# Fitting a minibinder to a bacterial rhodanese-like domain

The surface covered here is a largely hydrophobic patch on a bacterial rhodanese-like domain-containing protein, formed by its methionine-rich N-terminus and neighboring loops and helices. Every structure and effect below was computed, with the modelled interface as the basis for comparison, and nothing was measured.

Target sequence: MFAMLMGLKGIAPRALHARLGRDGMTVVDVNASQSWQRARVPGAINLAPDFDAALLPPDHATPLVFYCSNPLCRKAPQAARRAEKLGYANVQVMAAGITGWVSAGLPVDSGS

Starting 74-residue binder: DNFFYSLSPLEKLDLQRIYIKKLESKLSPDEIEELRATRDAFVSVVRKNGGSVSEEIRSMMIDFLRYLKRKLNQ

This is the structural model for those sequences.
Amino acid sequence: MFAMLMGLKGIAPRALHARLGRDGMTVVDVNASQSWQRARVPGAINLAPDFDAALLPPDHATPLVFYCSNPLCRKAPQAARRAEKLGYANVQVMAAGITGWVSAGLPVDSGS
Amino acid sequence: DNFFYSLSPLEKLDLQRIYIKKLESKLSPDEIEELRATRDAFVSVVRKNGGSVSEEIRSMMIDFLRYLKRKLNQ
């Protein structure tokens, strides 16, 4: 919800799944560390919504996808807006979050 | 605007459903899926709380209704 209200570009879970491992894309889970360890989009890194800019890929052309828990979560829209302000040209939000990903029956990674 | 404030949480959910249905002819399937997922999250919160909602959730439901209505008018 907040991504659409903020004018941020969205991506649906199945569309993100089709793009995994392509285009040099980085997927960022902004949930708590324990949530990320239990279930995450395959290959997703875990950052806080107010992440240190040095933790992102230095090439600002890198496609970034942020997500948190569900469509009512503010963390992913906030992190995505921060990335845009840092100069990243290709920022999207998976508004459905990890809840929508799991509900769509898509594969997850787990563990540290 | 006063109209949305006067609705109960269940009435807000019904109106969200009606607006999303009308948008099916105007938006892509992916856009509609995102709107439905957003409404489903509100349904879950309302059910968890026995049909009532916090002021924060009430405000978010109204913001979503305003967004949906604006899309219908485009």

The binder initially met this patch with its third and fourth helices. Each step mutated the best design so far and was compared with it. Residues belong to the binder unless labelled as the target's.

## Step 1: Phe42Met/Met60Glu

Phe42Met/Met60Glu was predicted to destabilize the complex severely. Both original side chains, on helices 3 and 4 respectively, had touched target Met1, and neither replacement did. Glu60 formed a salt bridge with target Arg74, and Glu33 another with target Arg14, but these apparently could not offset thinner packing and a charge among hydrophobic neighbors.

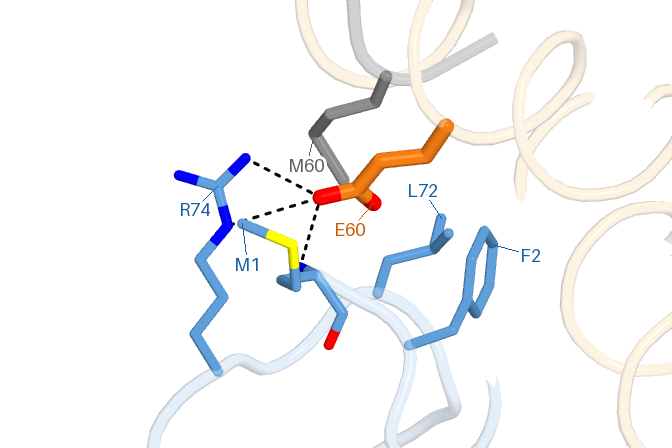
Met60Glu near target Met1, Phe2, Leu72 and Arg74, with the old side chain gray, the new one orange and target residues blue. These views use one predicted model apiece and draw its polar contacts as dashes; the description keeps to bonds found in a majority of the models.

## Step 2: Glu34Arg

With Glu34Arg, predicted affinity fell sharply. The helix 3 glutamate had rested against target Met4 and Ala95, whereas arginine reached only target Gly10. Its greater length or reversed charge may have fitted this spot poorly.

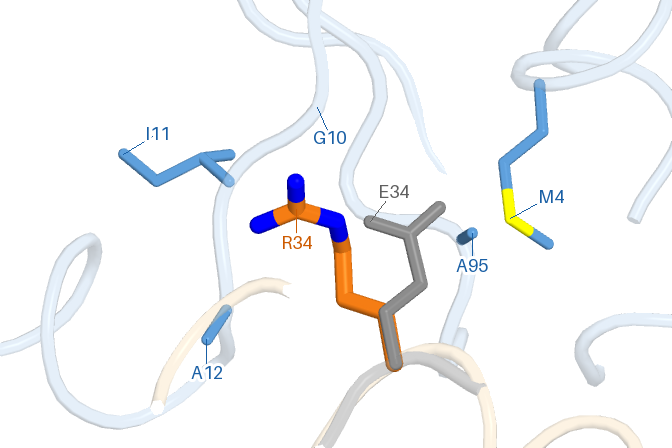
Glu34Arg with target Met4, Gly10, Ile11, Ala12 and Ala95.

## Step 3: Glu56Asp/Met60Tyr

Glu56Asp/Met60Tyr lowered predicted affinity. Aspartate, one carbon shorter, lost the salt bridge from helix 4 to target Arg74. Tyr60 hydrogen-bonded to that arginine but gave up target Leu72, while Phe42 lost target Met1. The new bond probably did not repay those losses.

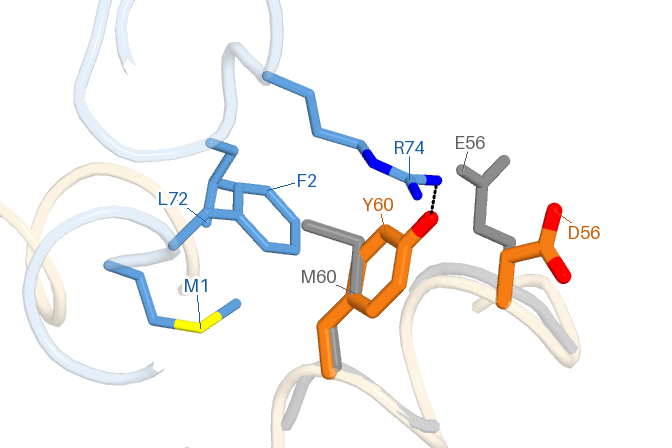
Glu56Asp/Met60Tyr near target Met1, Phe2, Leu72 and Arg74.

## Step 4: Leu35Met/Asp63Gln

Leu35Met/Asp63Gln was predicted to stabilize the complex, and both mutations were kept. The contacts do not explain why: Met35 only grazed target Met4, which leucine had packed against, and the Glu56 salt bridge disappeared. Gln63 brushed target Phe2 and Leu5, where aspartate had brushed just the latter. Removing a charge beside these hydrophobic residues may have helped.

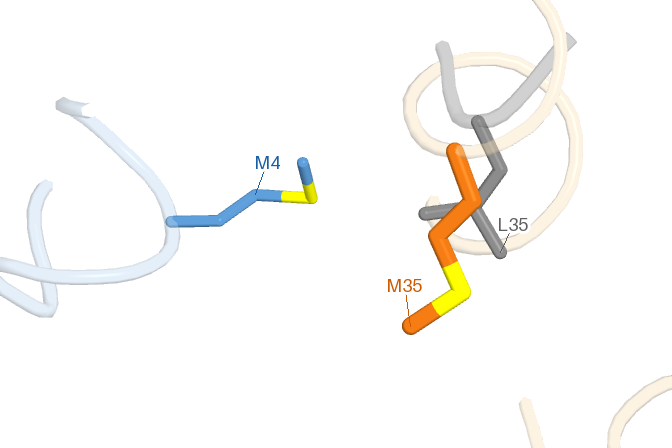
Leu35Met beside target Met4.

## Step 5: Met60Leu/Tyr67Phe

Predicted affinity rose with Met60Leu/Tyr67Phe, and this became the best design so far. Leu60 retained only target Phe2 of methionine's partners, while Phe67 kept tyrosine's hold on target Met4 and Leu5, a greasy setting that may suit a ring without a hydroxyl. The binder also shifted, moving Glu34 from target Met4 and Ala95 to target Gly10 and Ile11, and bringing Glu33 against target Ala12. Either mutation could have been responsible.

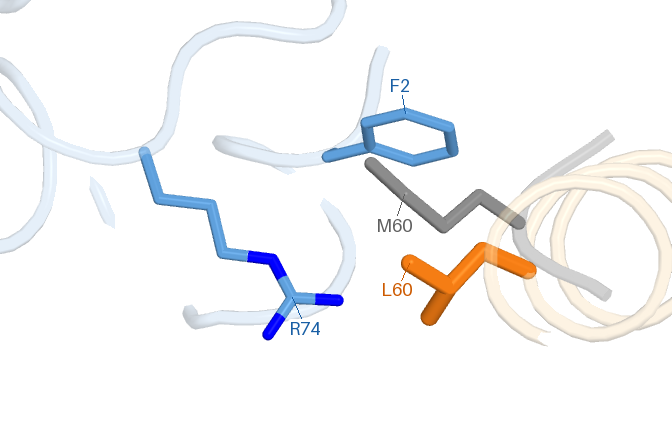
Met60Leu near target Phe2 and Arg74, with the old binder laid onto the new pose.

## Step 6: Lys12Met/Lys69Arg

Lys12Met/Lys69Arg left predicted affinity essentially unchanged and was not kept. Neither position, on helices 2 and 4 respectively, had a lasting contact with the target before or after.

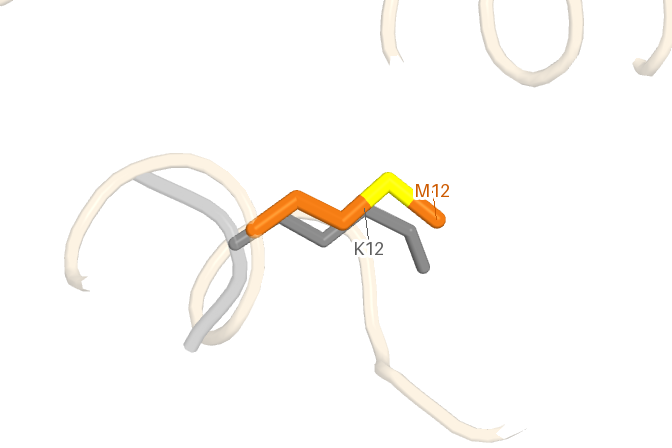
Lys12Met, with no target residue close enough to draw.

## Step 7: Glu33Arg/Glu34Tyr

Glu33Arg/Glu34Tyr was predicted to be strongly destabilizing, and the binder could no longer be placed reliably. Glu33 had touched target Ala12, and Glu34 had lain along target Gly10, Ile11 and Ala12. Bulkier side chains and the loss of two negative charges may have disrupted that fit.

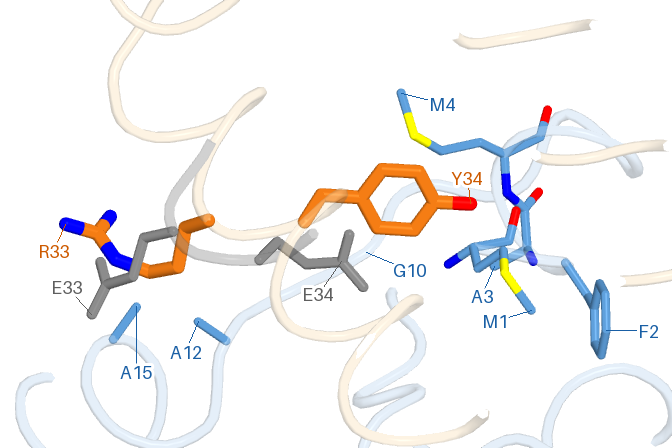
Glu33Arg/Glu34Tyr laid onto the earlier pose, near target Met4, Gly10, Ala12 and Ala15.

## Step 8: Asp30Asn/Glu31Asp

Predicted affinity dropped steeply with Asp30Asn/Glu31Asp. Neither original helix 3 residue had held the target steadily, and Asn30 even gained a contact with target Ala12. However, the binder shifted, and Glu34 left the target's Gly10–Ala12 loop for its earlier partners, which may account for the drop.

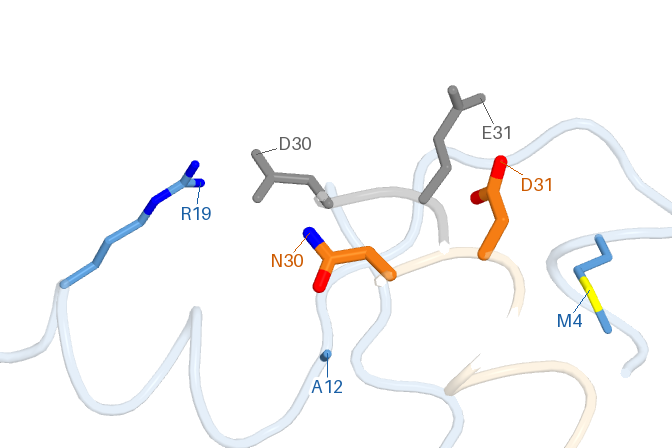
Asp30Asn/Glu31Asp with target Met4, Ala12 and Arg19.

## Step 9: Thr38Trp/Phe64Val

Thr38Trp/Phe64Val caused a large fall in predicted affinity and left the binding pose uncertain. Thr38 had sat against target Pro71 and Ala95, where tryptophan may have been too big. Valine meanwhile removed the helix 4 ring that had covered target Met1, Met4 and Leu5, so the two effects could not be separated.

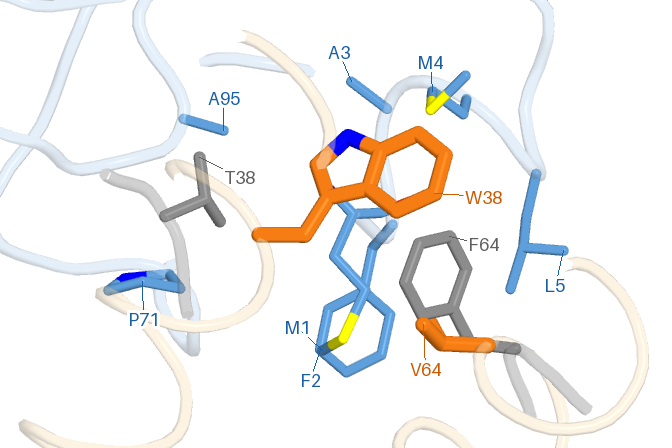
Thr38Trp/Phe64Val laid onto the earlier pose, near target Met1, Met4, Leu5, Pro71 and Ala95.

## Step 10: Leu60Ile/Phe64Thr

Leu60Ile/Phe64Thr was predicted to destabilize the complex greatly. Ile60 still touched target Phe2, but Thr64 kept only target Met1, and a shift in pose pulled Glu34 off the target's Gly10–Ala12 loop. Both replacements branch close to the backbone, which helices tend to disfavor.

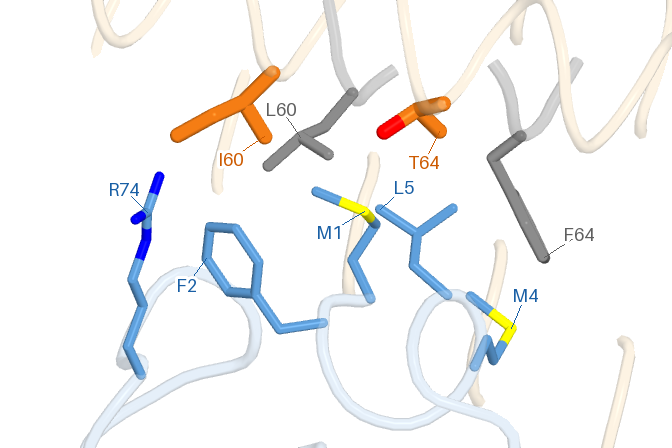
Leu60Ile/Phe64Thr near target Met1, Phe2, Met4 and Leu5.

## Step 11: Glu11Gln

Glu11Gln sent predicted affinity far lower. This helix 2 position had no stable target contact in either form, so the cause is unclear. Elsewhere, Glu34 lost target Gly10 and Ile11 and Ala37 lost target Pro13, although Ala41 gained target Leu72. The effect was presumably indirect.

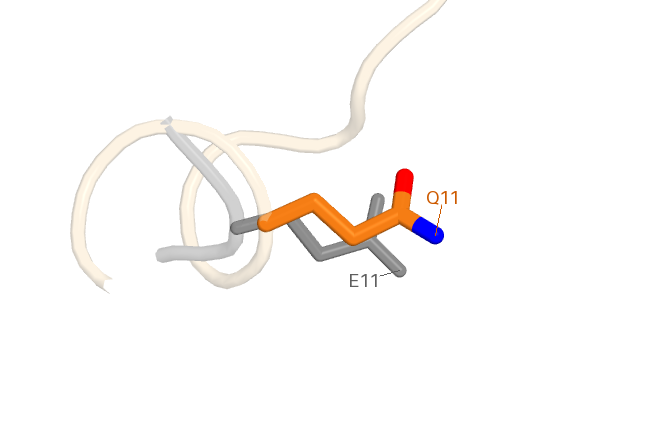
Glu11Gln, with the old binder laid onto the new pose and no target residue close enough to draw.

## Step 12: Glu31Gln/Glu33Asp

For Glu31Gln/Glu33Asp, the prediction was a much less stable complex. Position 31 stayed clear of the target, while the shorter Asp33 no longer reached target Ala12. As in steps 8 and 10, the binder moved and Glu34 returned to target Met4 and Ala95, suggesting that its seat on the loop was easily disturbed.

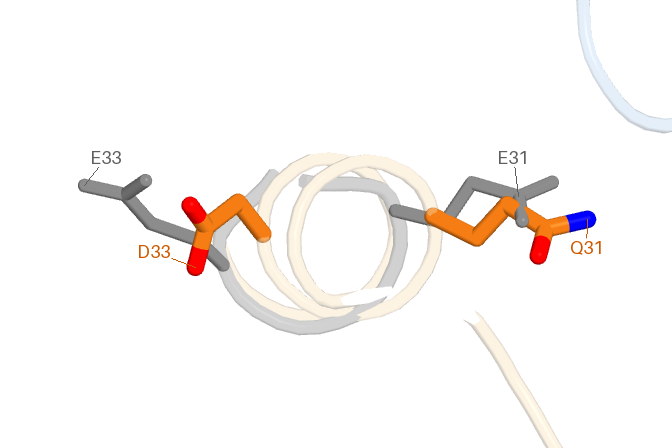
Glu31Gln/Glu33Asp, with the old binder laid onto the new pose and no target residue close enough to draw.

## Step 13: Phe64Ala

Phe64Ala was predicted to stabilize the complex and was carried forward. The phenylalanine had touched target Met1, Met4 and Leu5, whereas alanine touched target Phe2. That target ring left Leu60 and gained Gln16 and Ile20 on helix 2, while Glu31 picked up target Met4.

Removing the binder's ring apparently made room for the target's. The larger valine and threonine tried earlier may not have left enough space, though each came with a second mutation.

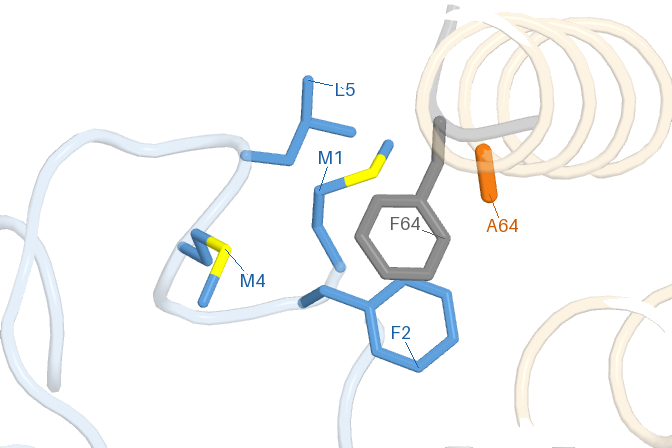
Phe64Ala with target Met1, Phe2, Met4 and Leu5.

## Step 14: Gln16Arg/Glu34Val

Predicted affinity plunged with Gln16Arg/Glu34Val, and no dependable pose emerged. Gln16 had bordered target Phe2, and Glu34 had followed the target's Gly10–Ala12 loop. A charge beside the ring, a short branched side chain at the loop, or both may have been the problem.

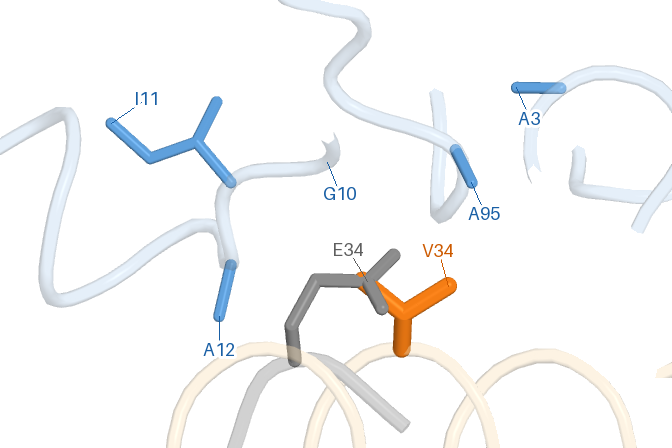
Glu34Val near target Gly10, Ile11, Ala12 and Ala95.

## Step 15: Met35Glu/Phe67Met

Met35Glu/Phe67Met was predicted to destabilize the complex substantially. Met67 preserved the contacts with target Met4 and Leu5. Glu35 kept target Met4 and hydrogen-bonded to the backbone of target Met1, but lost target Phe2, which moved from Gln16 and Ile20 to Phe42 and Leu60. A carboxylate probably made a poor lining for that ring's pocket.

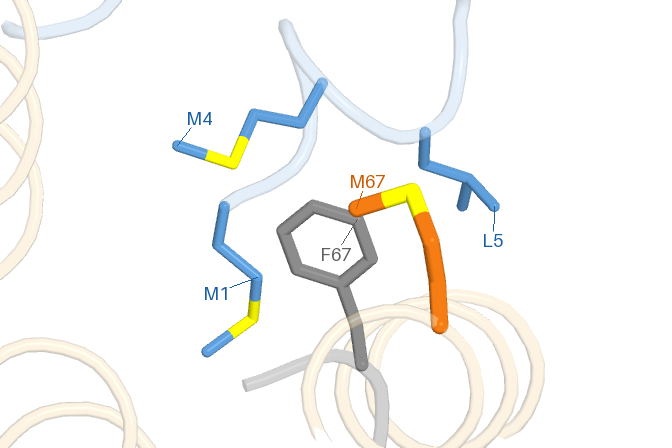
Phe67Met beside target Met1, Met4 and Leu5.

## Step 16: Glu31Gly/Glu33Trp

Glu31Gly/Glu33Trp brought a steep decline in predicted affinity. Glycine lost the contact with target Met4 and may have loosened helix 3, while Trp33 traded target Ala12 for target Pro13. In the shifted pose, Gln16 and Ile20 released target Phe2, and Glu34 lost target Gly10.

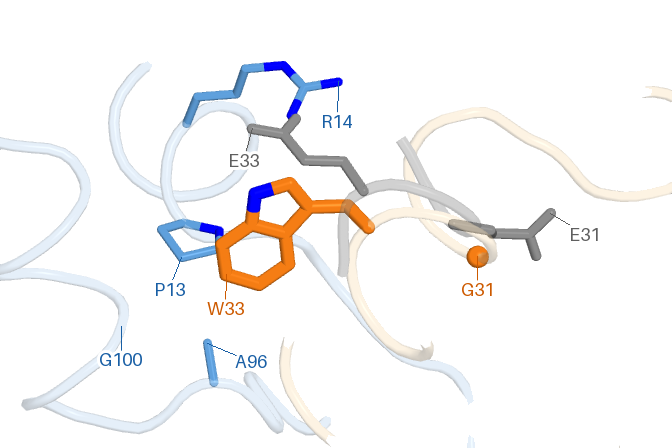
Glu31Gly/Glu33Trp near target Pro13, Arg14, Ala96 and Gly100, with the old binder laid onto the new pose.

## Step 17: Glu34Leu/Thr38Phe

Glu34Leu/Thr38Phe was predicted to leave the complex far less stable, with no trustworthy placement of the binder. Leucine removed the carboxylate beside the target's Gly10–Ala12 loop. Phenylalanine, like tryptophan earlier, may have crowded position 38, where threonine had fitted against target Phe2 and Pro71.

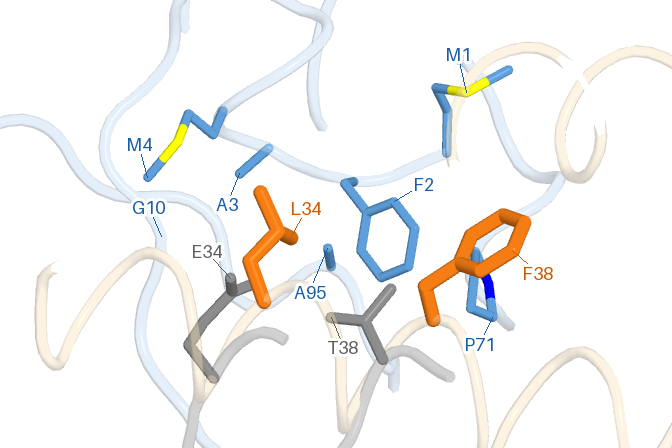
Glu34Leu/Thr38Phe laid onto the earlier pose, near target Phe2, Met4, Gly10, Pro71 and Ala95.

## What this target wants from a binder

The best design overall came from step 13 and carried Leu35Met/Met60Leu/Asp63Gln/Phe64Ala/Tyr67Phe. Its interface was modelled with confidence, and its predicted affinity was far above that of the start.

Final binder: DNFFYSLSPLEKLDLQRIYIKKLESKLSPDEIEEMRATRDAFVSVVRKNGGSVSEEIRSLMIQALRFLKRKLNQ

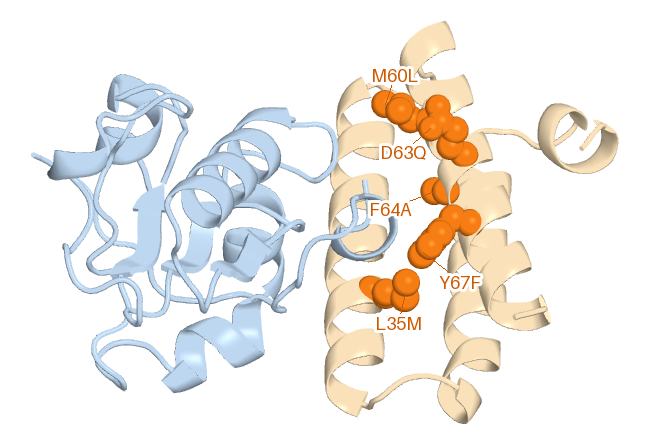
The final complex, with the target pale blue, the binder pale orange and side chains that differ from the start as orange spheres.

The predictions favored a mostly hydrophobic pocket for target Phe2, opened by a small Ala64 and lined by Gln16, Ile20, Met35, Thr38, Arg39 and Leu68. Around it, nonpolar side chains carried the interface: Phe67 on target Met4 and Leu5, Leu60 on target Met1, and Phe42 on target Met1, Pro71 and Leu72. Glu56 again formed its salt bridge with target Arg74, although step 4 had improved without it.

The predictions also favored glutamates at 31, 33 and 34, with Glu34 along the target's Gly10–Ala12 loop, and at the more distant position 11. They argued against large rings at 38, charges at 35 or 60, and trading hydrophobic packing for a new polar bond. Only positions 11, 34 and 64 were mutated alone, so the other preferences remain more tentative.